# A nanobody against a staphylococcal toxin 50 domain

The target is the bacterial toxin 50 domain-containing protein from the Staphylococcus intermedius group.

Target sequence: MPIPSYTELDNNELNSFIQQKTGSGRLIASDTGEWRNKEVIDFGKDIGKVNINGKFITTKWGIVHYSKTGTHVIPKKED

Starting nanobody, numbered sequentially: QVQLQESGGGLVQTGGSLRLSCKASGRAFSLYFTAWSRQAPGKQREFVASITWKRGNPYYSGSVKGRFTVSRDNAKETVYLQMNDLKPEDSAVYYCAAFRPPRGPLGNRVESYWGRGTQVTVSS

Predicted structure:
Amino acid sequence: MPIPSYTELDNNELNSFIQQKTGSGRLIASDTGEWRNKEVIDFGKDIGKVNINGKFITTKWGIVHYSKTGTHVIPKKED
Amino acid sequence: QVQLQESGGGLVQTGGSLRLSCKASGRAFSLYFTAWSRQAPGKQREFVASITWKRGNPYYSGSVKGRFTVSRDNAKETVYLQMNDLKPEDSAVYYCAAFRPPRGPLGNRVESYWGRGTQVTVSS
């Protein structure tokens, strides 16, 4: 089984990027216009890899998930 | 808390243009994501466009992309929706919304604020 998408940054570096970049991306909203607590961000530098059909592709893009317990990033394919 | 007031709606012919404004008051507007949605009678509200508070990165639903432009002026605490090449199916009440992400223990709650809406009617 291929490894799923992952970040290549340590926790401190990733938290720094999130703090710098929140509010600079686009919202993921529902079809009815309600915000889903997610933001798509182009971080401008490689942050990790996305598993596409078993091939890992380097990406600068991530989905930031905002939650009660904190904020985390899942790498995603470029828009 | 934030209060939002839309303006600029009205009656316009097919192919025409309107510019909507959403004036925010209250807490620091520059800390909120903003979005436009619309609802026609008998239909579910639908997302139209959004813009973030840094650098003003816009995003559009497929139905309005290329015709509508969202922008924001943080100094004036205002979000705009320029609507060009209007069609009868764009007729709706347009709502402005502002969202603040949860952050930390005191910010775990999503803050959502919605305006009362402004009517846009596009005649054929």

Nothing here was measured: all structures and effects on binding are computed predictions.

## Around the target's Trp35

What happens with leucine in place of the binder's Phe33, in CDR1, and asparagine in place of Phe99, in CDR3?

Prediction: The modelled interface deteriorates sharply, and the starting design remains the parent. Both phenylalanines lay against the target's Leu27 and Trp35, with Phe33 also reaching Gly23 and Glu39. The mutant cannot be placed reliably on the target, perhaps because this hydrophobic patch needs broad rings to cover it.

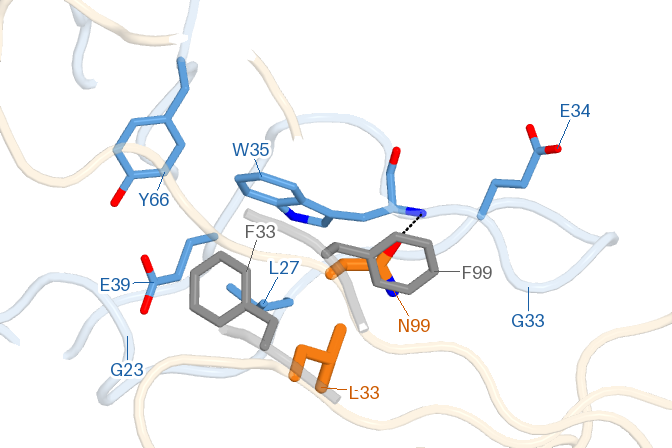
Leucine at 33 and asparagine at 99 near the target's Leu27 and Trp35, with old side chains gray, new ones orange and target residues blue. Here and below, any dashes link polar atoms that lie close in one sampled model; a bond that most other predictions lack is treated as absent in the text.

How does CDR3 fare with isoleucine in place of Val110 and lysine in place of Ser112?

Prediction: This mutant is expected to be a stronger binder and becomes the parent. The longer Ile110 keeps valine's contacts with the target's Trp35 and Asn37 and adds Ser67, which the binder's Pro102 releases. Ser112 had no lasting contact, whereas Lys112 reaches far enough to hydrogen-bond with Asn37 and the Trp35 backbone. Either swap could supply the gain.

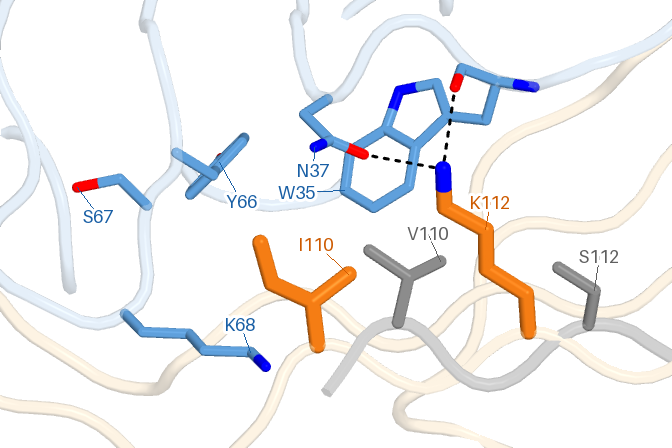
Isoleucine at 110 and lysine at 112 beside the target's Trp35, Asn37 and Ser67.

What about methionine in place of the binder's Phe99?

Prediction: The predicted effect is strongly negative, so the parent stays. The ring's fit against the target's Leu27 and Trp35 gives way to an uncertain binding position. Methionine is hydrophobic but flexible, which suggests that shape matters here too.

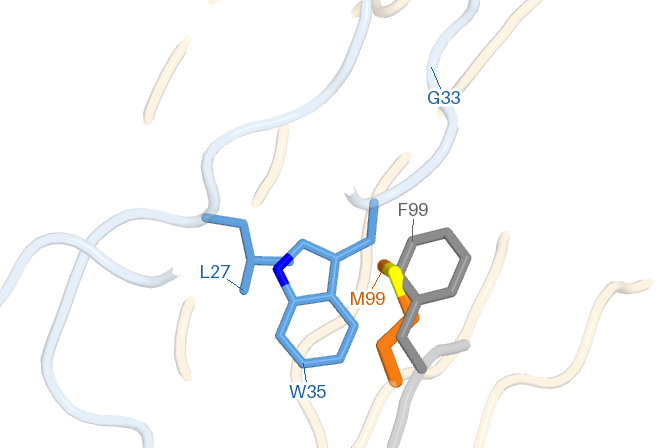
Methionine at 99 with the target's Leu27 and Trp35.

## CDR2 and the middle of CDR3

What follows from asparagine in place of Thr52, in CDR2, and leucine in place of Pro105, in CDR3?

Prediction: The modelled interface improves, and both swaps are carried forward. Thr52 hydrogen-bonded to the backbone of the target's Gly23 and Gly25; Asn52 bonds to that of Ser24 and Gly25, its amide plausibly suiting this exposed loop. Pro105 touched the target's Asn15, while Leu105 also meets Asn11, Leu14 and Ile18, and its backbone, now able to donate a hydrogen bond, bonds with Asn15 and Thr71. The binder's Phe33 loses touch with Trp35. Neither swap can be credited alone.

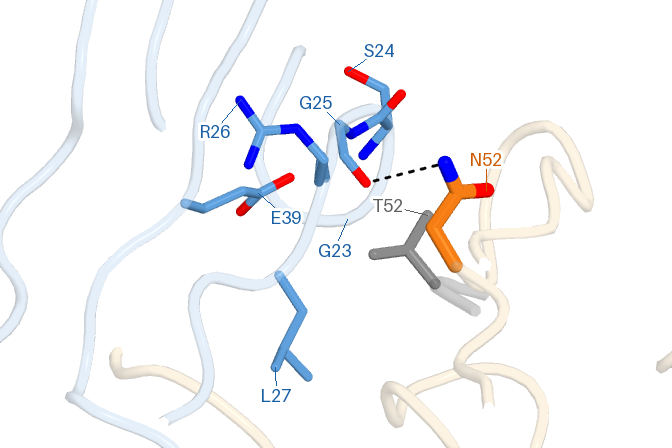
Asparagine at 52 beside the target's Gly23, Ser24 and Gly25.

Does valine in place of Arg55, in the binder's CDR2, make a difference?

Prediction: Expected binding is about the same, and the parent is kept. Valine rests against the target's Ser24 just as arginine did, so this contact seems to need neither length nor charge.

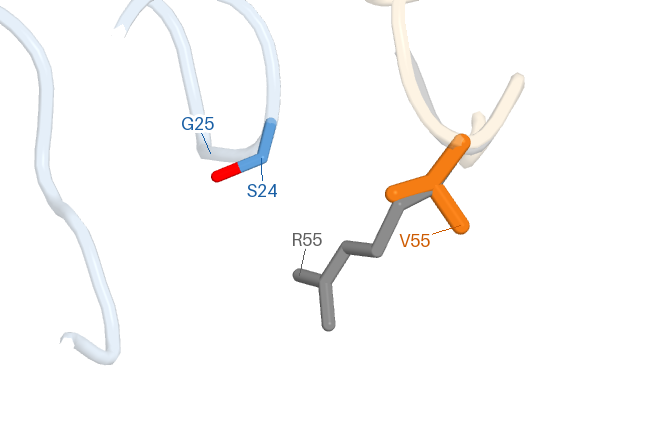
Valine at 55 near the target's Ser24 and Gly25.

And aspartate in place of nearby Trp53?

Prediction: The predicted effect is neutral, leaving the parent unchanged. Aspartate gives up the ring's contact with the target's Thr22 but still touches Gly23 and keeps the backbone-to-backbone hydrogen bond with it. That bond needs no particular side chain, which may explain the tolerance.

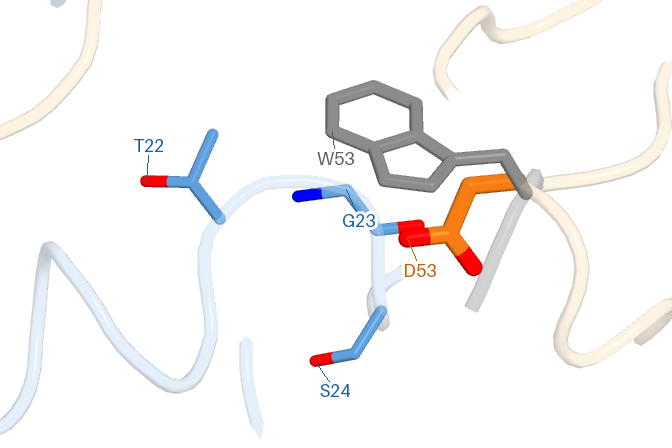
Aspartate at 53 with the target's Thr22 and Gly23.

What does arginine in place of Leu106 do in CDR3?

Prediction: The modelled interface holds roughly level, and the swap is not kept. Leucine only grazed the target's Asn15, and arginine only brushes Gly70 and Thr71. The binder's Asn108 gains a backbone hydrogen bond with the target's Lys68 as Ile110 loses contact there, with no net benefit.

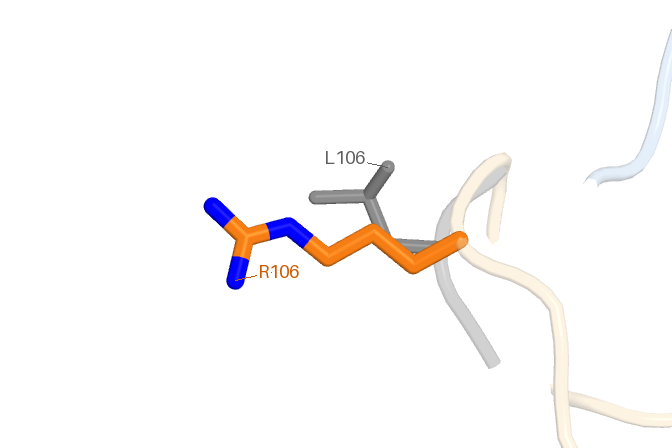
Arginine at 106, with no target residue close enough to be drawn.

## Facing the target's Arg26 and Leu27

How does the binder respond to arginine in place of Tyr59, in CDR2, and valine in place of Phe99?

Prediction: A much weaker binder is expected, so the parent stands. Tyr59 lay against the target's Gly25 and Arg26, and Phe99 against Leu27 and Trp35; the mutant has no dependable binding position. Arginine might repel Arg26 and valine might leave a gap, but this pair cannot separate the two.

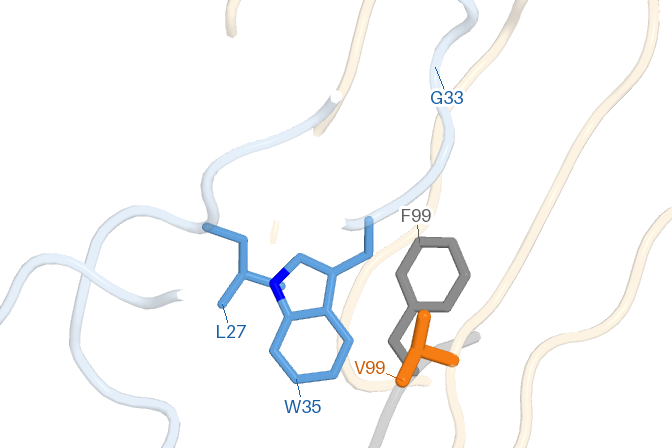
Valine at 99 near the target's Leu27, Gly33 and Trp35.

What if the binder has tryptophan in place of Phe99?

Prediction: The modelled interface deteriorates, and the parent is retained. Tryptophan still meets the target's Leu27 and Trp35, so the contacts do not explain the loss. It costs less than methionine did, perhaps because it offers a flat aromatic face, though a bulkier one than phenylalanine.

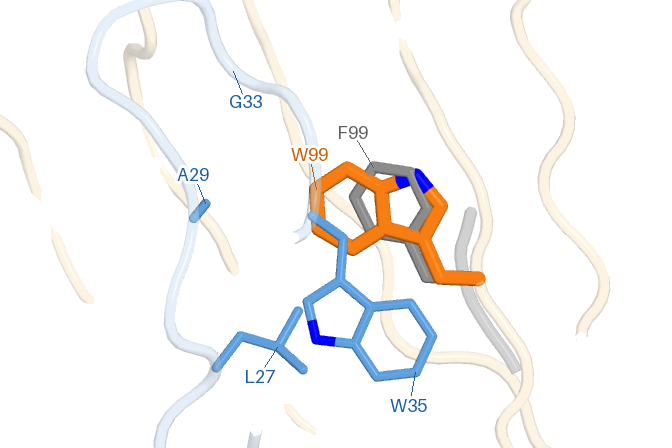
Tryptophan at 99 among the target's Leu27, Ala29 and Trp35.

What comes of valine in place of Phe99 on its own?

Prediction: The predicted effect is heavily negative, and Phe99 stays. Valine still touches the target's Leu27 and Trp35, but the binder's Phe47 loses Ala29 and its Ile110 loses Lys68. A small branched side chain probably fills the space poorly. This swap thus produces a large loss even without Arg59.

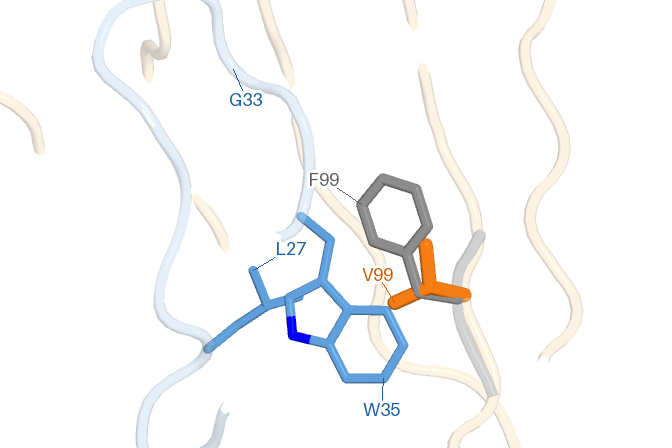
Valine alone at 99, with the target's Leu27 and Trp35.

How do methionine in place of the binder's Phe33 and histidine in place of Tyr59 fare together?

Prediction: This mutant is expected to bind far more weakly and is set aside. Met33 keeps the target's Gly23, Leu27 and Glu39 and even adds Trp35, while the smaller His59 keeps Arg26 but loses Gly25. In CDR2, Trp53 loses its backbone bond to the target's Gly23, and Lys54 its bond to Gln19. A loosened CDR2 may be the cause, though either swap could be responsible.

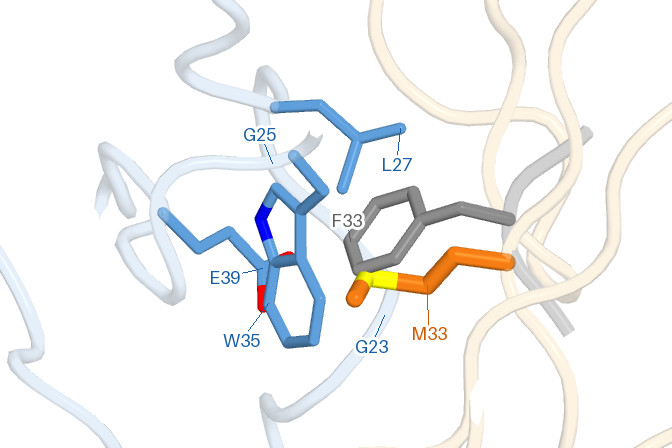
Methionine at 33 with the target's Gly23, Leu27, Trp35 and Glu39.

What about glycine in place of Asn52 and leucine in place of Tyr59, both in CDR2?

Prediction: The predicted effect is negative, and the parent carries on. Glycine has no side chain to hydrogen-bond with the target's Ser24 and Gly25 backbone, and it scarcely meets Gly23. Leu59 leaves Gly25 and Arg26 and merely skims Leu27. The binder's Asn57 takes up contact with Gly25 and Arg26, apparently without making up the difference.

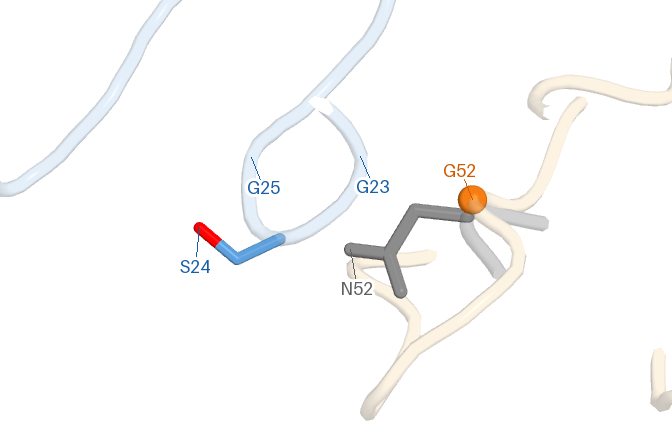
Glycine at 52 near the target's Gly23, Ser24 and Gly25.

## CDR1 and its neighbouring loops

What is the effect of leucine in place of the binder's Thr34, in CDR1?

Prediction: A stronger binder is expected, and this mutant becomes the parent. Neither side chain holds a steady contact with the target. The binder's Ile110 regains the target's Asn37, while Leu105 loses Asn11, Leu14 and its hydrogen bond to Asn15. These shifts do not account for the gain; leucine may instead pack better within the nanobody, steadying neighbouring Phe33.

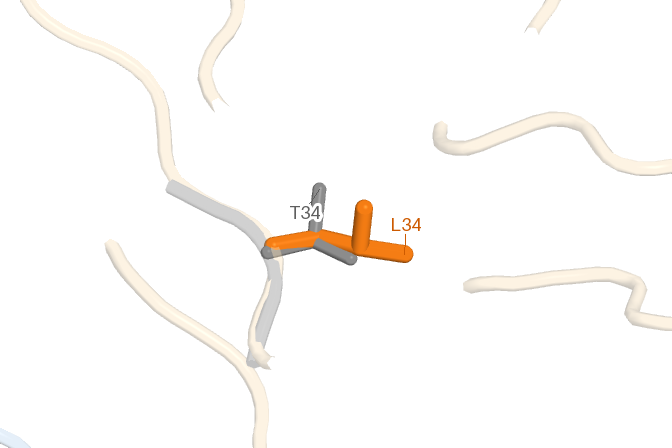
Leucine at 34, with no target residue near enough to appear.

How does this parent take leucine in place of Phe33 and isoleucine in place of Phe99?

Prediction: The modelled interface deteriorates severely, and neither swap is kept. Phe33 covered the target's Gly23, Leu27 and Glu39, and Phe99 its Leu27 and Trp35; now no reliable binding arrangement emerges. Both replacements are hydrophobic, again suggesting a need for an aromatic ring, at least at 99.

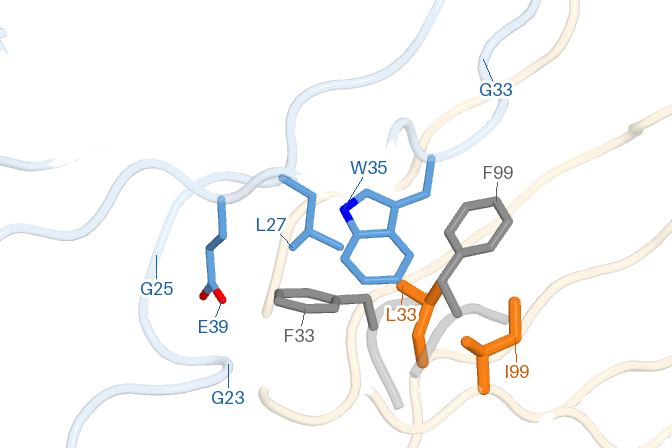
Leucine at 33 and isoleucine at 99 near the target's Gly23, Leu27 and Trp35.

What happens with phenylalanine in place of Tyr32, in CDR1, and arginine in place of Lys54, in CDR2?

Prediction: Little changes in expected binding, so the parent remains. Neither ring at 32 engages the target steadily. Arg54 reproduces lysine's contacts, hydrogen-bonding to the backbone of the target's Gln19, Gln20, Thr22 and Gly23 and lying along Thr22 to Ser24. Either long, positive side chain seems to suit the backbone oxygens at this helix end.

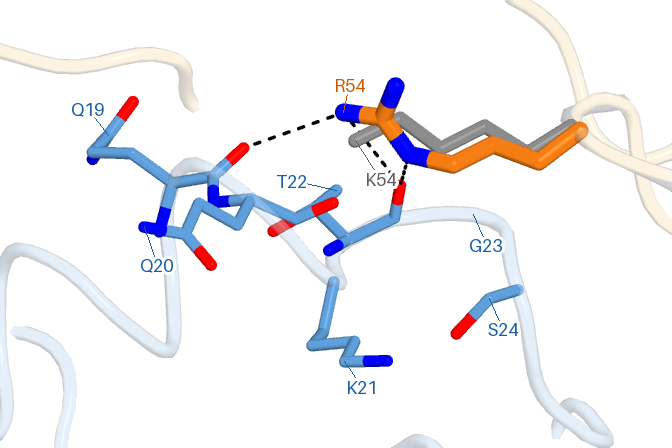
Arginine at 54 beside the target's Gln19, Gln20, Thr22 and Gly23.

What results from glutamine in place of Trp53, in CDR2, and tryptophan in place of Arg100, in CDR3?

Prediction: The predicted effect is markedly negative, and the parent stays. Gln53 keeps the backbone bond to the target's Gly23 but loses Thr22. Arg100 lightly touched the target's Trp35, whereas Trp100 finds no stable contact, and the binder's Lys54 loses its bonds to Gln19 and Gln20. Since aspartate was tolerated at 53, suspicion falls on Trp100, but it is not tested alone.

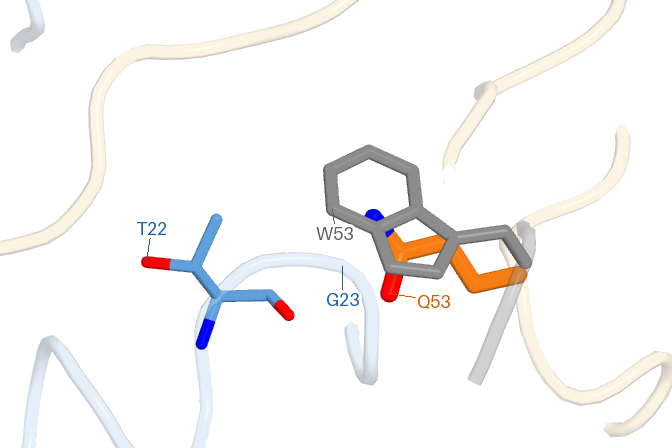
Glutamine at 53 with the target's Thr22 and Gly23.

## The whole interface

The best design carries Leu34, Asn52, Leu105, Ile110 and Lys112. It is expected to be a much stronger binder than the start, and its interface is modelled with confidence.

Final sequence: QVQLQESGGGLVQTGGSLRLSCKASGRAFSLYFLAWSRQAPGKQREFVASINWKRGNPYYSGSVKGRFTVSRDNAKETVYLQMNDLKPEDSAVYYCAAFRPPRGLLGNRIEKYWGRGTQVTVSS

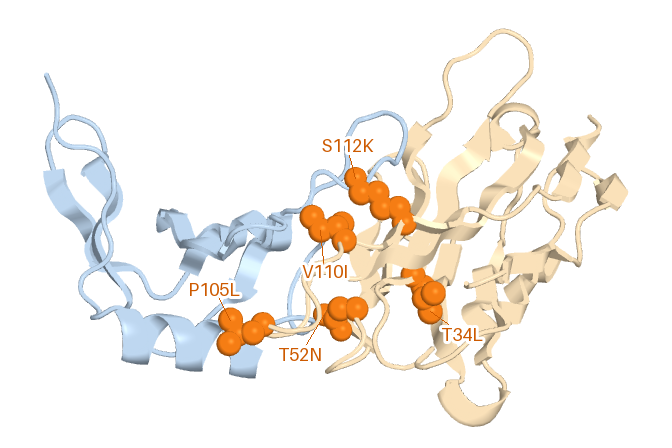
The final complex, with the target pale blue, the binder pale orange and side chains that differ from the start as orange spheres.

Above all, the predictions favor phenylalanine at binder position 99, against the target's Leu27 and Trp35. They also favor keeping Phe33 and Tyr59, although these were only replaced alongside other swaps.

Along the target's Gln19 to Gly25, they favor backbone hydrogen bonds, from asparagine at 52 and lysine or arginine at 54. Beside its Trp35 and Asn37, they favor hydrophobic Ile110 paired with the long hydrogen-bond donor Lys112. Leu34 appears to help indirectly, while Leu105 keeps no firm contact in the final model. The binder's framework residues Gln44, Arg45, Phe47 and Trp114, never varied, hold the target's Ala29 to Glu34 loop, with Arg45 forming a salt bridge to Glu34.

Positions 53, 55 and 106 each tolerate a very different side chain, without predicted gain. The changes to avoid are smaller, flexible or bulkier residues at 99 and, less certainly, losing the rings at 33 and 59, glycine at 52 or tryptophan at 100.